# Changing a Nanobody, One Residue at a Time, Against a Bacterial Four-Helix Bundle

The target is a four-helix bundle protein from Bacteria, and the chain studied here may be one domain of it. The binder is a nanobody, a single antibody domain that reaches its target mainly through three loops, CDR1, CDR2 and CDR3.

Target sequence: MAVRKLESLDAWRVAQELAYQAYVLTLEQGLAKHFALIDQVRRASLSVPANIAEGYALGTTLQFLRCLKLALGSTVELKSHLAVLRRLPIRLDSDVNAVITLSDRVARMIIGLIRSLGCRPR

Starting nanobody sequence: QVQLVETGGGLVQPGGSLRLSCTASGFIFRFYLMTWYRQAPGKQRELVAVISSDGSDTNYTDSVRGRFTISRDNTKNMVYLQMNSLKPEDTAVYYCNVYDSNSWGQGTQVTVSS

Predicted structure:
């Protein structure tokens, strides 16, 4: 990539924010006993920016595309877990809908990267 | 090679307006945050404004907040800076850049003088 610094890639910046907000959500006392859900949310959320970063570092368009598809999968998985979490009869201080909205933005960004890279001449 | 070409500078009276444009090439523009910087004579280059890749988030240095507006057009690979209520303190060479990058264009001179 002509621009080499990971920090310049906006999708990674926003994915990091998504991962942070999702992780902070799992620290809520209302979720303390929901171990399986907490684990799944944490794993999926951290995987999103990690896959973007890995693909960006590997240096080929095909490797980047593969990792972006994995990141997209983790983003959709995270949204699925958050949708379950939102329906639980528990009190939360955090705005789960805001985290879901951020996940939708990240998904759109990743889809945009995939489409742009799929159209590039090799 | 990242290439950035700034245009739209000029001489303007205090209180006036200018619109700067930046044409970007050599990279996939829609992937990246874009910025405007400025450098007054004898001073360090300073950040003026930042815009996210999809255009939904913007941020500004305090001295220009409310007067300057950054925008982008991802179909044309362009970044803009609308500058209103210009002050003599805004006199500088203005540069666009990819966020956290060392690739620079020649810039465009803005001079605010009566």
């Amino acid at each position: 990539m002509a621009v080499r610094k990971l920090e310049s890639l906006d999708a990674w910046r926003v994915a990091q924010e998504l991962a942070y907000q999702a992780y902070v959500l799992t620290l809520e006392q209302g979720l303390a006993k929901h171990f399986a859900l907490i684990d799944q949310v944490r794993r999926a959320s951290l995987s999103v920016p990690a896959n973007i970063a890995e693909g960006y570092a590997l240096g080929t368009t095909l490797q980047f595309l593969r990792c972006l598809k994995l990141a997209l999968g983790s983003t959709v998985e995270l949204k699925s877990h958050l949708a379950v979490l939102r329906r639980l009869p528990i009190r939360l201080d955090s705005d789960v809908n805001a985290v879901i909205t951020l996940s939708d933005r990240v998904a759109r960004m990743i889809i945009g990267l995939i489409r742009s890279l799929g159209c590039r001449p090799r | 090679q990242v290439q950035l070409v700034e245009t739209g500078g000029g001489l303007v009276q205090p209180g006036g307006s200018l619109r700067l444009s930046c044409t970007a090439s050599g990279f996939i523009f829609r992937f990246y945050l874009m910025t405007w910087y400025r450098q007054a004579p004898g001073k360090q280059r300073e950040l003026v404004a930042v815009i996210s890749s999809d255009g939904s988030d913007t941020n500004y240095t305090d001295s220009v907040r409310g007067r300057f507006t950054i925008s982008r057009d991802n179909t044309k690979n362009m970044v803009y800076l609308q500058m209103n209520s210009l002050k003599p303190e805004d006199t500088a060479v203005y540069y666009c850049n990819v966020y956290d990058s060392n690739s620079w264009g020649q810039g465009t001179q803005v001079t605010v003088s009566s």

Residues are numbered sequentially along each chain. The site on the target combines loop residues near the start of the chain (Ala2, Val3, Lys5, Leu9) with helical residues: Glu7, Ser8, Asp10, Arg13 and Tyr56, then Arg105, Met109, Gly112, Leu113 and Ser116. It therefore offers greasy patches beside both acidic and basic groups.

Structures and outcomes alike are computed from modelled interfaces, not measured in experiments. Each trial makes one change to the current lead, which at first is the starting nanobody.

## Trial 1: D57G

Asp57 sits in CDR2 of the binder. What happens when it becomes glycine?

The variant ranks lower than the current lead, so Asp57 stays. In the lead, its negative side chain forms salt bridges with the target's Arg13 and Arg105. Gly57 has no side chain and makes no steady contact with the target. The likely cost is the loss of a negative charge facing two positive ones.

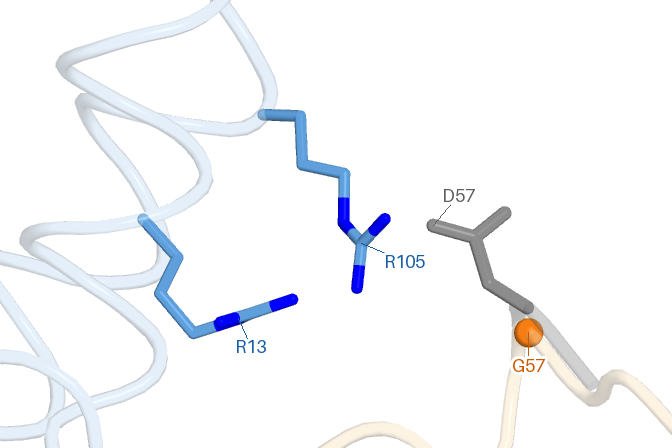
Close-up of D57G with target residues Arg13 and Arg105; the old side chain is gray, the new one orange and the target's residues blue. In every panel, a dashed line is a polar contact in that particular model; the description keeps to bonds found in a majority of the models.

## Trial 2: L33I

Leucine and isoleucine are equally greasy and equal in size, but branch differently. Does the swap at CDR1 position 33 matter?

It does: the variant comes out ahead in the prediction, and L33I is carried forward. Leu33 packs against the target's Asp10 and Arg13. Ile33 keeps the Asp10 contact and gains a backbone-to-backbone hydrogen bond with Ser8, while the binder's Asp100 now also touches Lys5. The added hydrogen bond may account for the gain, though the contacts cannot prove it.

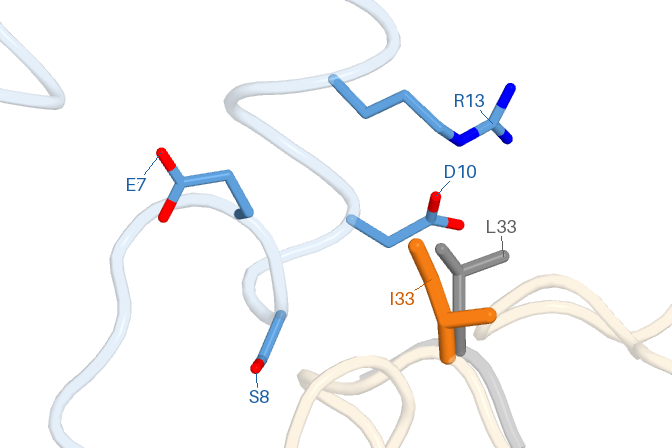
Close-up of L33I with target residues Glu7, Ser8, Asp10 and Arg13.

## Trial 3: Y32T

Threonine keeps a hydroxyl group but gives up tyrosine's aromatic ring. Is that enough at CDR1 position 32?

By the model, this variant is far less likely to bind, and Tyr32 remains. In the lead, Tyr32 lies against the target's Val3, Ser8 and Leu9 and hydrogen-bonds to Tyr56. With Thr32, the model finds no placement it can trust, so there are no new contacts to read. Threonine is probably too small to fill the space the ring occupies.

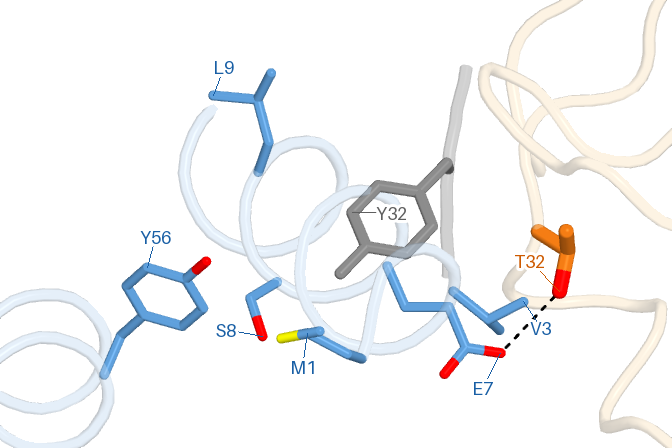
Close-up of Y32T with target residues Met1, Val3, Glu7, Ser8, Leu9 and Tyr56.

## Trial 4: D54E

Glutamate carries the same charge as aspartate on a longer side chain. What does the extra length do at CDR2 position 54?

Predicted affinity rises, and D54E joins L33I in the current lead. Asp54 has a salt bridge with the target's Arg105 but also lies near Asp10, another negative group. Glu54 keeps the salt bridge and adds contact with Met109. A longer side chain that retains its charge plausibly gains from both.

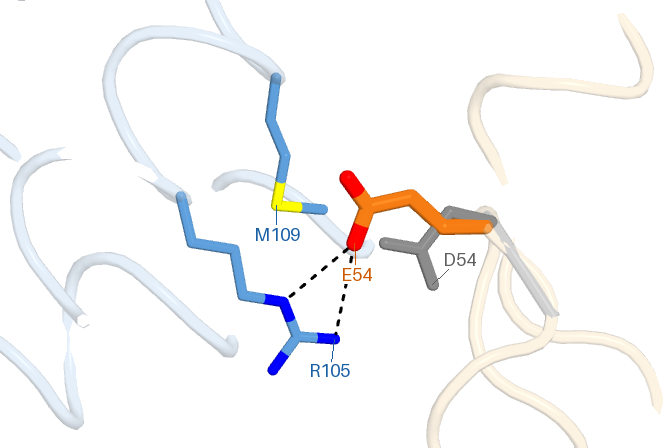
Close-up of D54E with target residues Arg105 and Met109.

## Trial 5: Y99Q

Tyr99, in CDR3, hydrogen-bonds to the target's Ser8 through its backbone. Can glutamine take its place?

Not without a price: the variant is computed to be unfavorable relative to the lead, and Tyr99 is kept. The backbone hydrogen bond to Ser8 survives. Next door, the binder's Asp100 loses its salt bridge with Lys5, but also its awkward closeness to the negative Glu7. These mixed shifts do not fully explain the result; losing the large aromatic side chain may contribute.

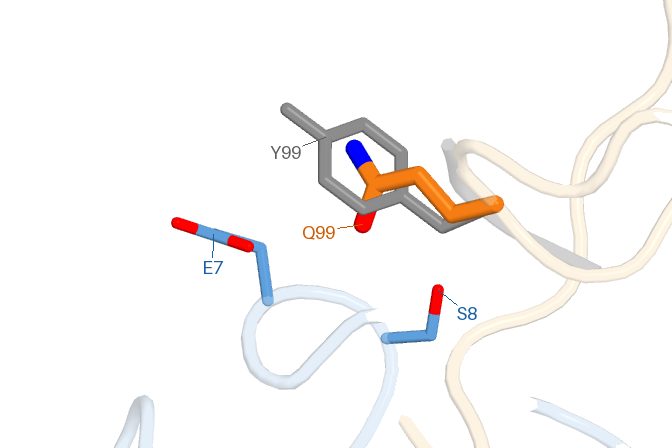
Close-up of Y99Q with target residues Glu7 and Ser8.

## Trial 6: F31S

Phe31 is a large, greasy CDR1 residue, and serine is small and polar. How does the exchange fare?

The variant falls far behind in the prediction, leaving the lead unchanged. Phe31 covers the target's Met1, Leu9, Leu113, Ser116 and Leu117, and its backbone hydrogen-bonds with that of Asp10. For Ser31, no dependable pose emerges. The probable reason is that serine cannot replace so much greasy surface.

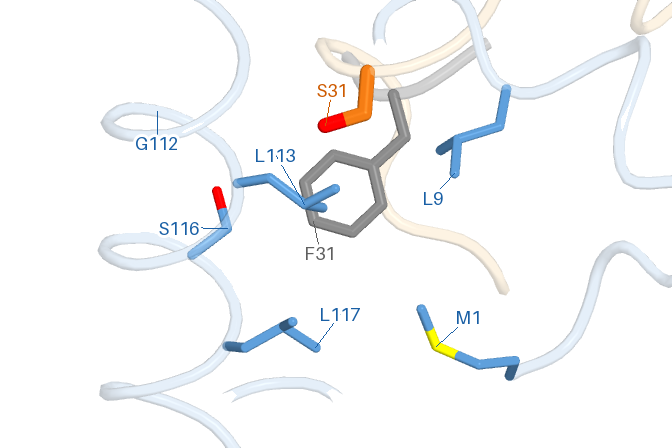
Close-up of F31S with target residues Met1, Leu9, Gly112, Leu113, Ser116 and Leu117.

## Trial 7: R30H

Arg30, also in CDR1, is long and positively charged. Would the shorter histidine do the same job?

The two are nearly level in the ranking, so the change is not carried forward. Arg30's side chain hydrogen-bonds to the target's Ser116 and to the backbone of Gly112. His30 keeps only the Ser116 bond. Apparently the Gly112 bond adds little to the predicted result.

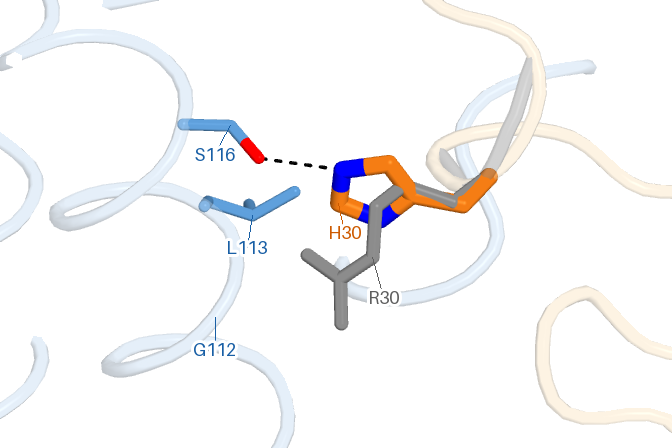
Close-up of R30H with target residues Gly112, Leu113 and Ser116.

## Trial 8: V98Q

Val98 is a compact, greasy residue in CDR3 that rests on the target's Val3. What follows from making it glutamine?

Predicted affinity falls sharply, and Val98 stays. Gln98 touches Arg4 instead of Val3. The effect spreads: the binder's Phe27 and Tyr32 also lose Val3, and Phe31 loses Met1. Glutamine is larger and more polar than valine, which probably suits this greasy spot poorly.

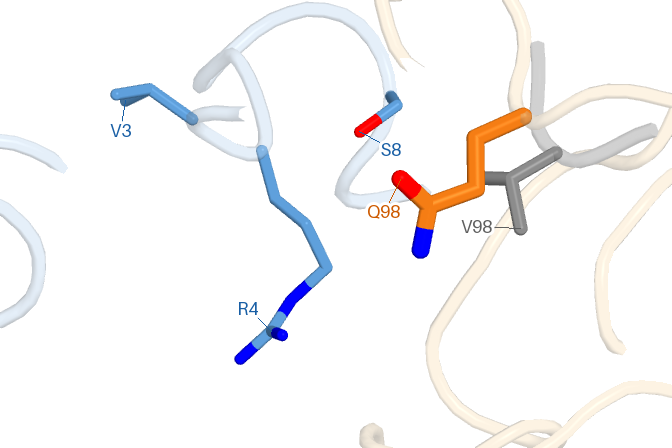
Close-up of V98Q with target residues Val3, Arg4 and Ser8.

## Trial 9: S53E

Ser53 lies in CDR2, directly against the target's Asp10. Can a glutamate sit there?

The model ranks this variant far lower, so Ser53 is retained. Ser53 packs against Asp10 and hydrogen-bonds to it through both its backbone and its side chain. With Glu53, the predicted complex has no reliable arrangement. A larger, negative side chain beside a negative aspartate is likely to be repelled as well as crowded.

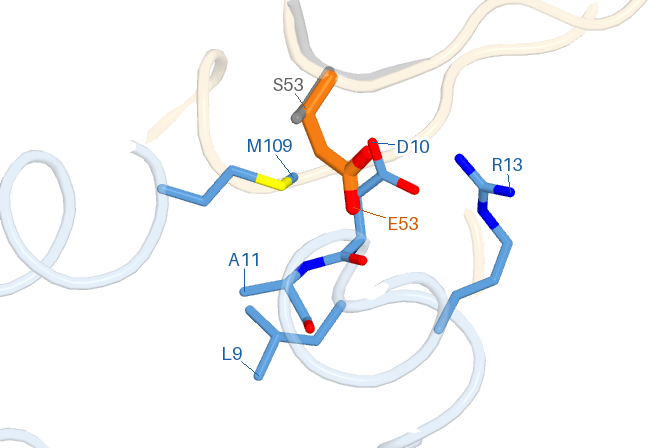
Close-up of S53E, the variant laid onto the earlier design's pose, with target residues Leu9, Asp10, Ala11, Arg13 and Met109.

## Trial 10: F31H

Position 31 comes up again, this time with histidine, which is aromatic but smaller and more polar than phenylalanine. Does the ring suffice?

The variant ranks lower, and Phe31 holds its place. His31 keeps the backbone hydrogen bond with the target's Asp10, touches Gly112, Leu113 and Ser116, and hydrogen-bonds to Ser116. The binder's Ile28 also gains contact with Ser116. Yet His31 gives up Met1, Leu9 and Leu117, and this lost greasy contact probably outweighs the new polar one.

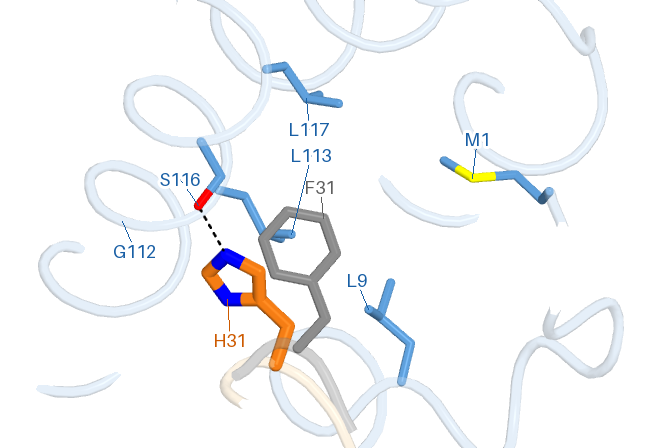
Close-up of F31H with target residues Met1, Leu9, Gly112, Leu113, Ser116 and Leu117.

## Trial 11: D100M

Asp100, in CDR3, has a salt bridge with the target's Lys5 but sits close to the negative Glu7. What if it becomes the uncharged methionine?

The change is computed to be favorable, and D100M enters the current lead beside L33I and D54E. Met100 still packs against Lys5, though the salt bridge is gone. Removing the like charge near Glu7 may more than repay that loss.

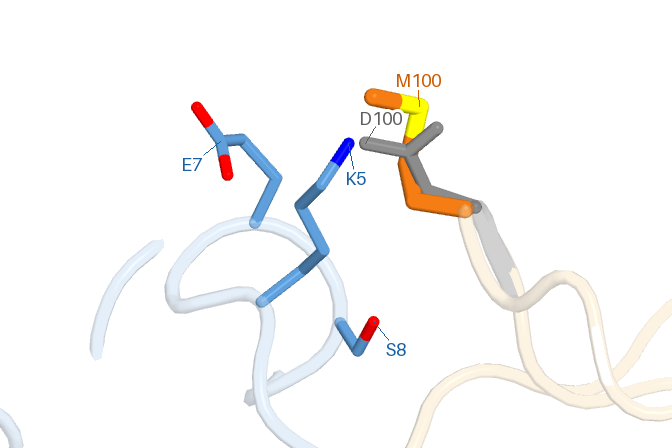
Close-up of D100M with target residues Lys5, Glu7 and Ser8.

## Trial 12: E54D

This change returns position 54 to its original aspartate, now with Ile33 and Met100 in place. Does the shorter acid still matter?

Hardly at all: the variant and the lead rank about the same, and Glu54 stays. Asp54 keeps the salt bridge with the target's Arg105 and loses contact with Met109, but no longer sits near Asp10. The binder's Arg30 regains its hydrogen bond to the backbone of Gly112. These gains and losses may roughly cancel.

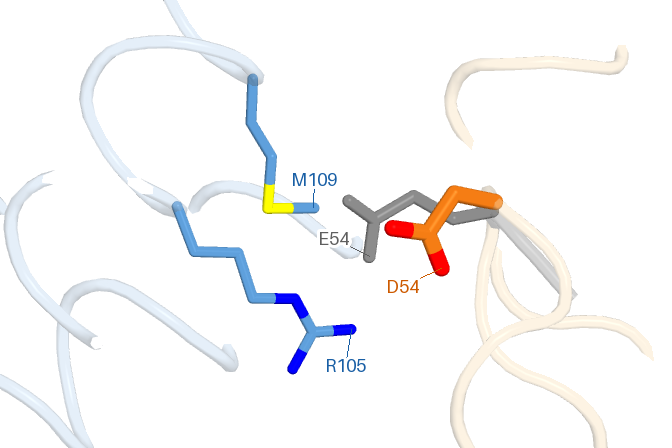
Close-up of E54D with target residues Arg105 and Met109.

## Trial 13: V98L

Leucine is greasy like valine, only larger. Is it a safe substitute at position 98?

By the model, this variant is much less likely to bind, and Val98 remains. Leu98 shifts from the target's Val3 to Arg4, and the binder's Phe27 and Tyr32 make the same move. Phe31 gains Gly112 but loses Leu117. Since leucine is greasy too, its extra size is the likelier problem.

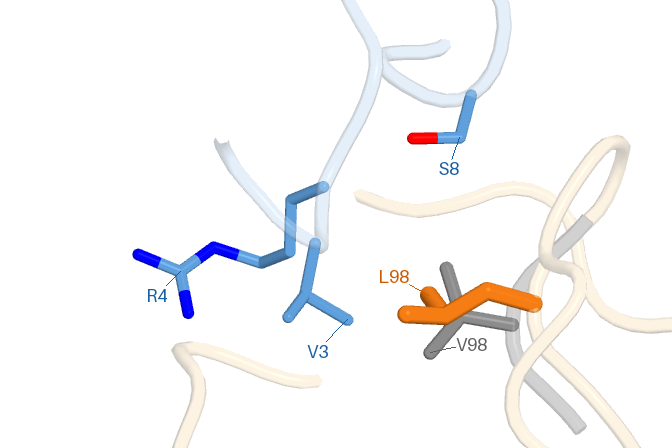
Close-up of V98L with target residues Val3, Arg4 and Ser8.

## Trial 14: I33H

Ile33 entered the lead in the second trial. How does histidine compare there?

It comes out far behind in the prediction, so Ile33 is kept. Ile33 packs against the target's Asp10 and Arg13, and its backbone hydrogen-bonds with that of Ser8. His33 yields no pose the model can stand behind. Replacing a greasy side chain with a polar ring is the plausible cause.

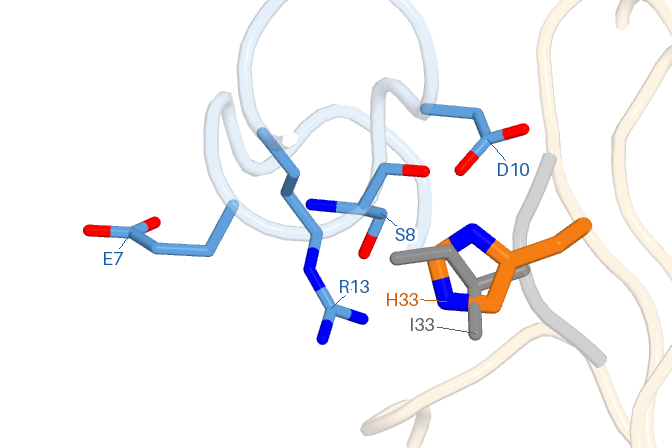
Close-up of I33H with target residues Glu7, Ser8, Asp10 and Arg13.

## Trial 15: I28P

Ile28, in CDR1, touches the target's Arg120 at the edge of the interface. What does proline do there?

The variant ranks higher, and I28P is carried forward. Pro28 itself makes no steady contact with the target. Elsewhere, the binder's Arg30 loses its hydrogen bond to Ser116, Phe31 trades Leu117 for Gly112, and Glu54 is no longer close to the like-charged Asp10. Apart from that last relief, the contacts do not explain the gain.

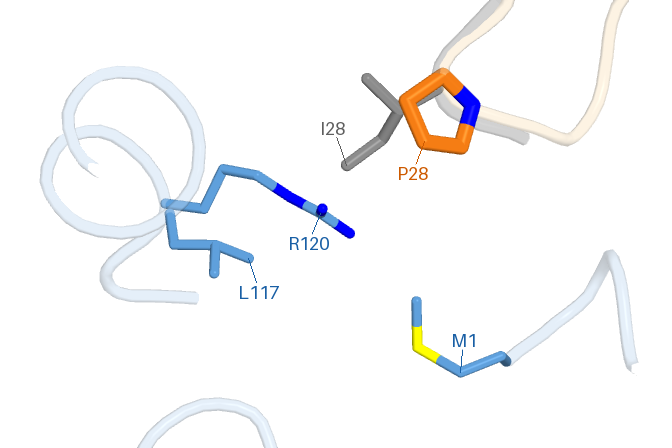
Close-up of I28P with target residues Met1, Leu117 and Arg120.

## Trial 16: Y32H

Histidine keeps an aromatic ring at position 32, but a smaller one without tyrosine's hydroxyl. Is it close enough?

Predicted affinity drops steeply, and Tyr32 stays. Tyr32 still packs against the target's Val3, Ser8 and Leu9 and hydrogen-bonds to Tyr56, whereas His32 gives no pose worth trusting. Like threonine before it, histidine is smaller than tyrosine and probably fills the site less well.

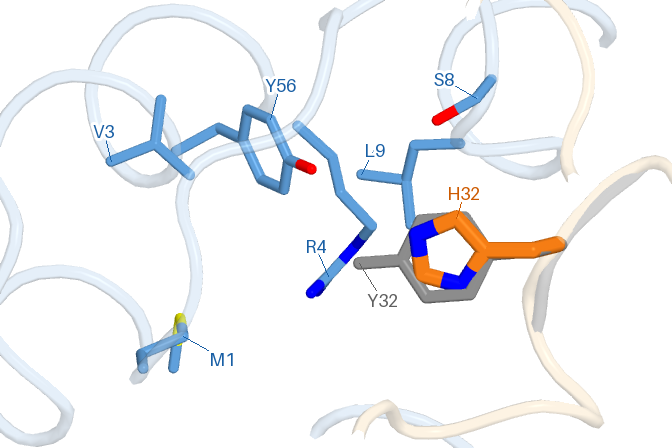
Close-up of Y32H with target residues Met1, Val3, Arg4, Ser8, Leu9 and Tyr56.

## The Best Design

The overall best is the lead after I28P. It carries four changes, L33I, D54E, D100M and I28P, and ranks far higher than the starting nanobody in the prediction.

Best nanobody sequence: QVQLVETGGGLVQPGGSLRLSCTASGFPFRFYIMTWYRQAPGKQRELVAVISSEGSDTNYTDSVRGRFTISRDNTKNMVYLQMNSLKPEDTAVYYCNVYMSNSWGQGTQVTVSS

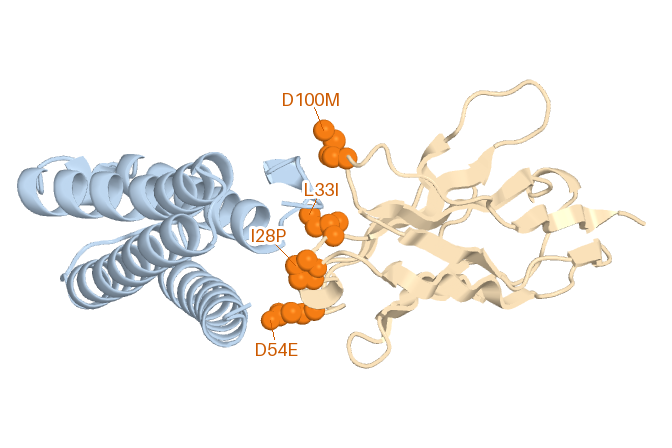
The whole final complex, with the target in pale blue, the binder in pale orange, and the side chains that differ from the start as orange spheres.

## What This Target Wants from a Binder

The predictions favor a greasy, aromatic CDR1 over the start of the target chain and the nearby helices. Position 31 wants a large greasy ring: histidine ranks lower there, and serine much lower. Position 32 wants tyrosine itself, since neither threonine's hydroxyl nor histidine's ring is enough. Position 33 favors isoleucine over leucine and does badly with histidine.

In CDR2, the predictions favor negative charge facing Arg13 and Arg105. Asp57 is worth keeping over glycine. At position 54 an acid works, but the preference for glutamate over aspartate is uncertain: it helps in one trial and vanishes when tested again in a later lead. Position 53 favors small serine beside Asp10, and a bulky negative side chain there is best avoided.

In CDR3, position 98 favors compact valine against Val3; both larger replacements, polar or greasy, rank far lower. Tyrosine is preferred to glutamine at position 99, for reasons only partly visible. Position 100 favors uncharged methionine over aspartate, close to both Lys5 and Glu7.

Position 30 tolerates arginine or histidine. Proline at position 28 is favored without a clear cause in the contacts, a reminder that counting contacts alone does not settle a ranking.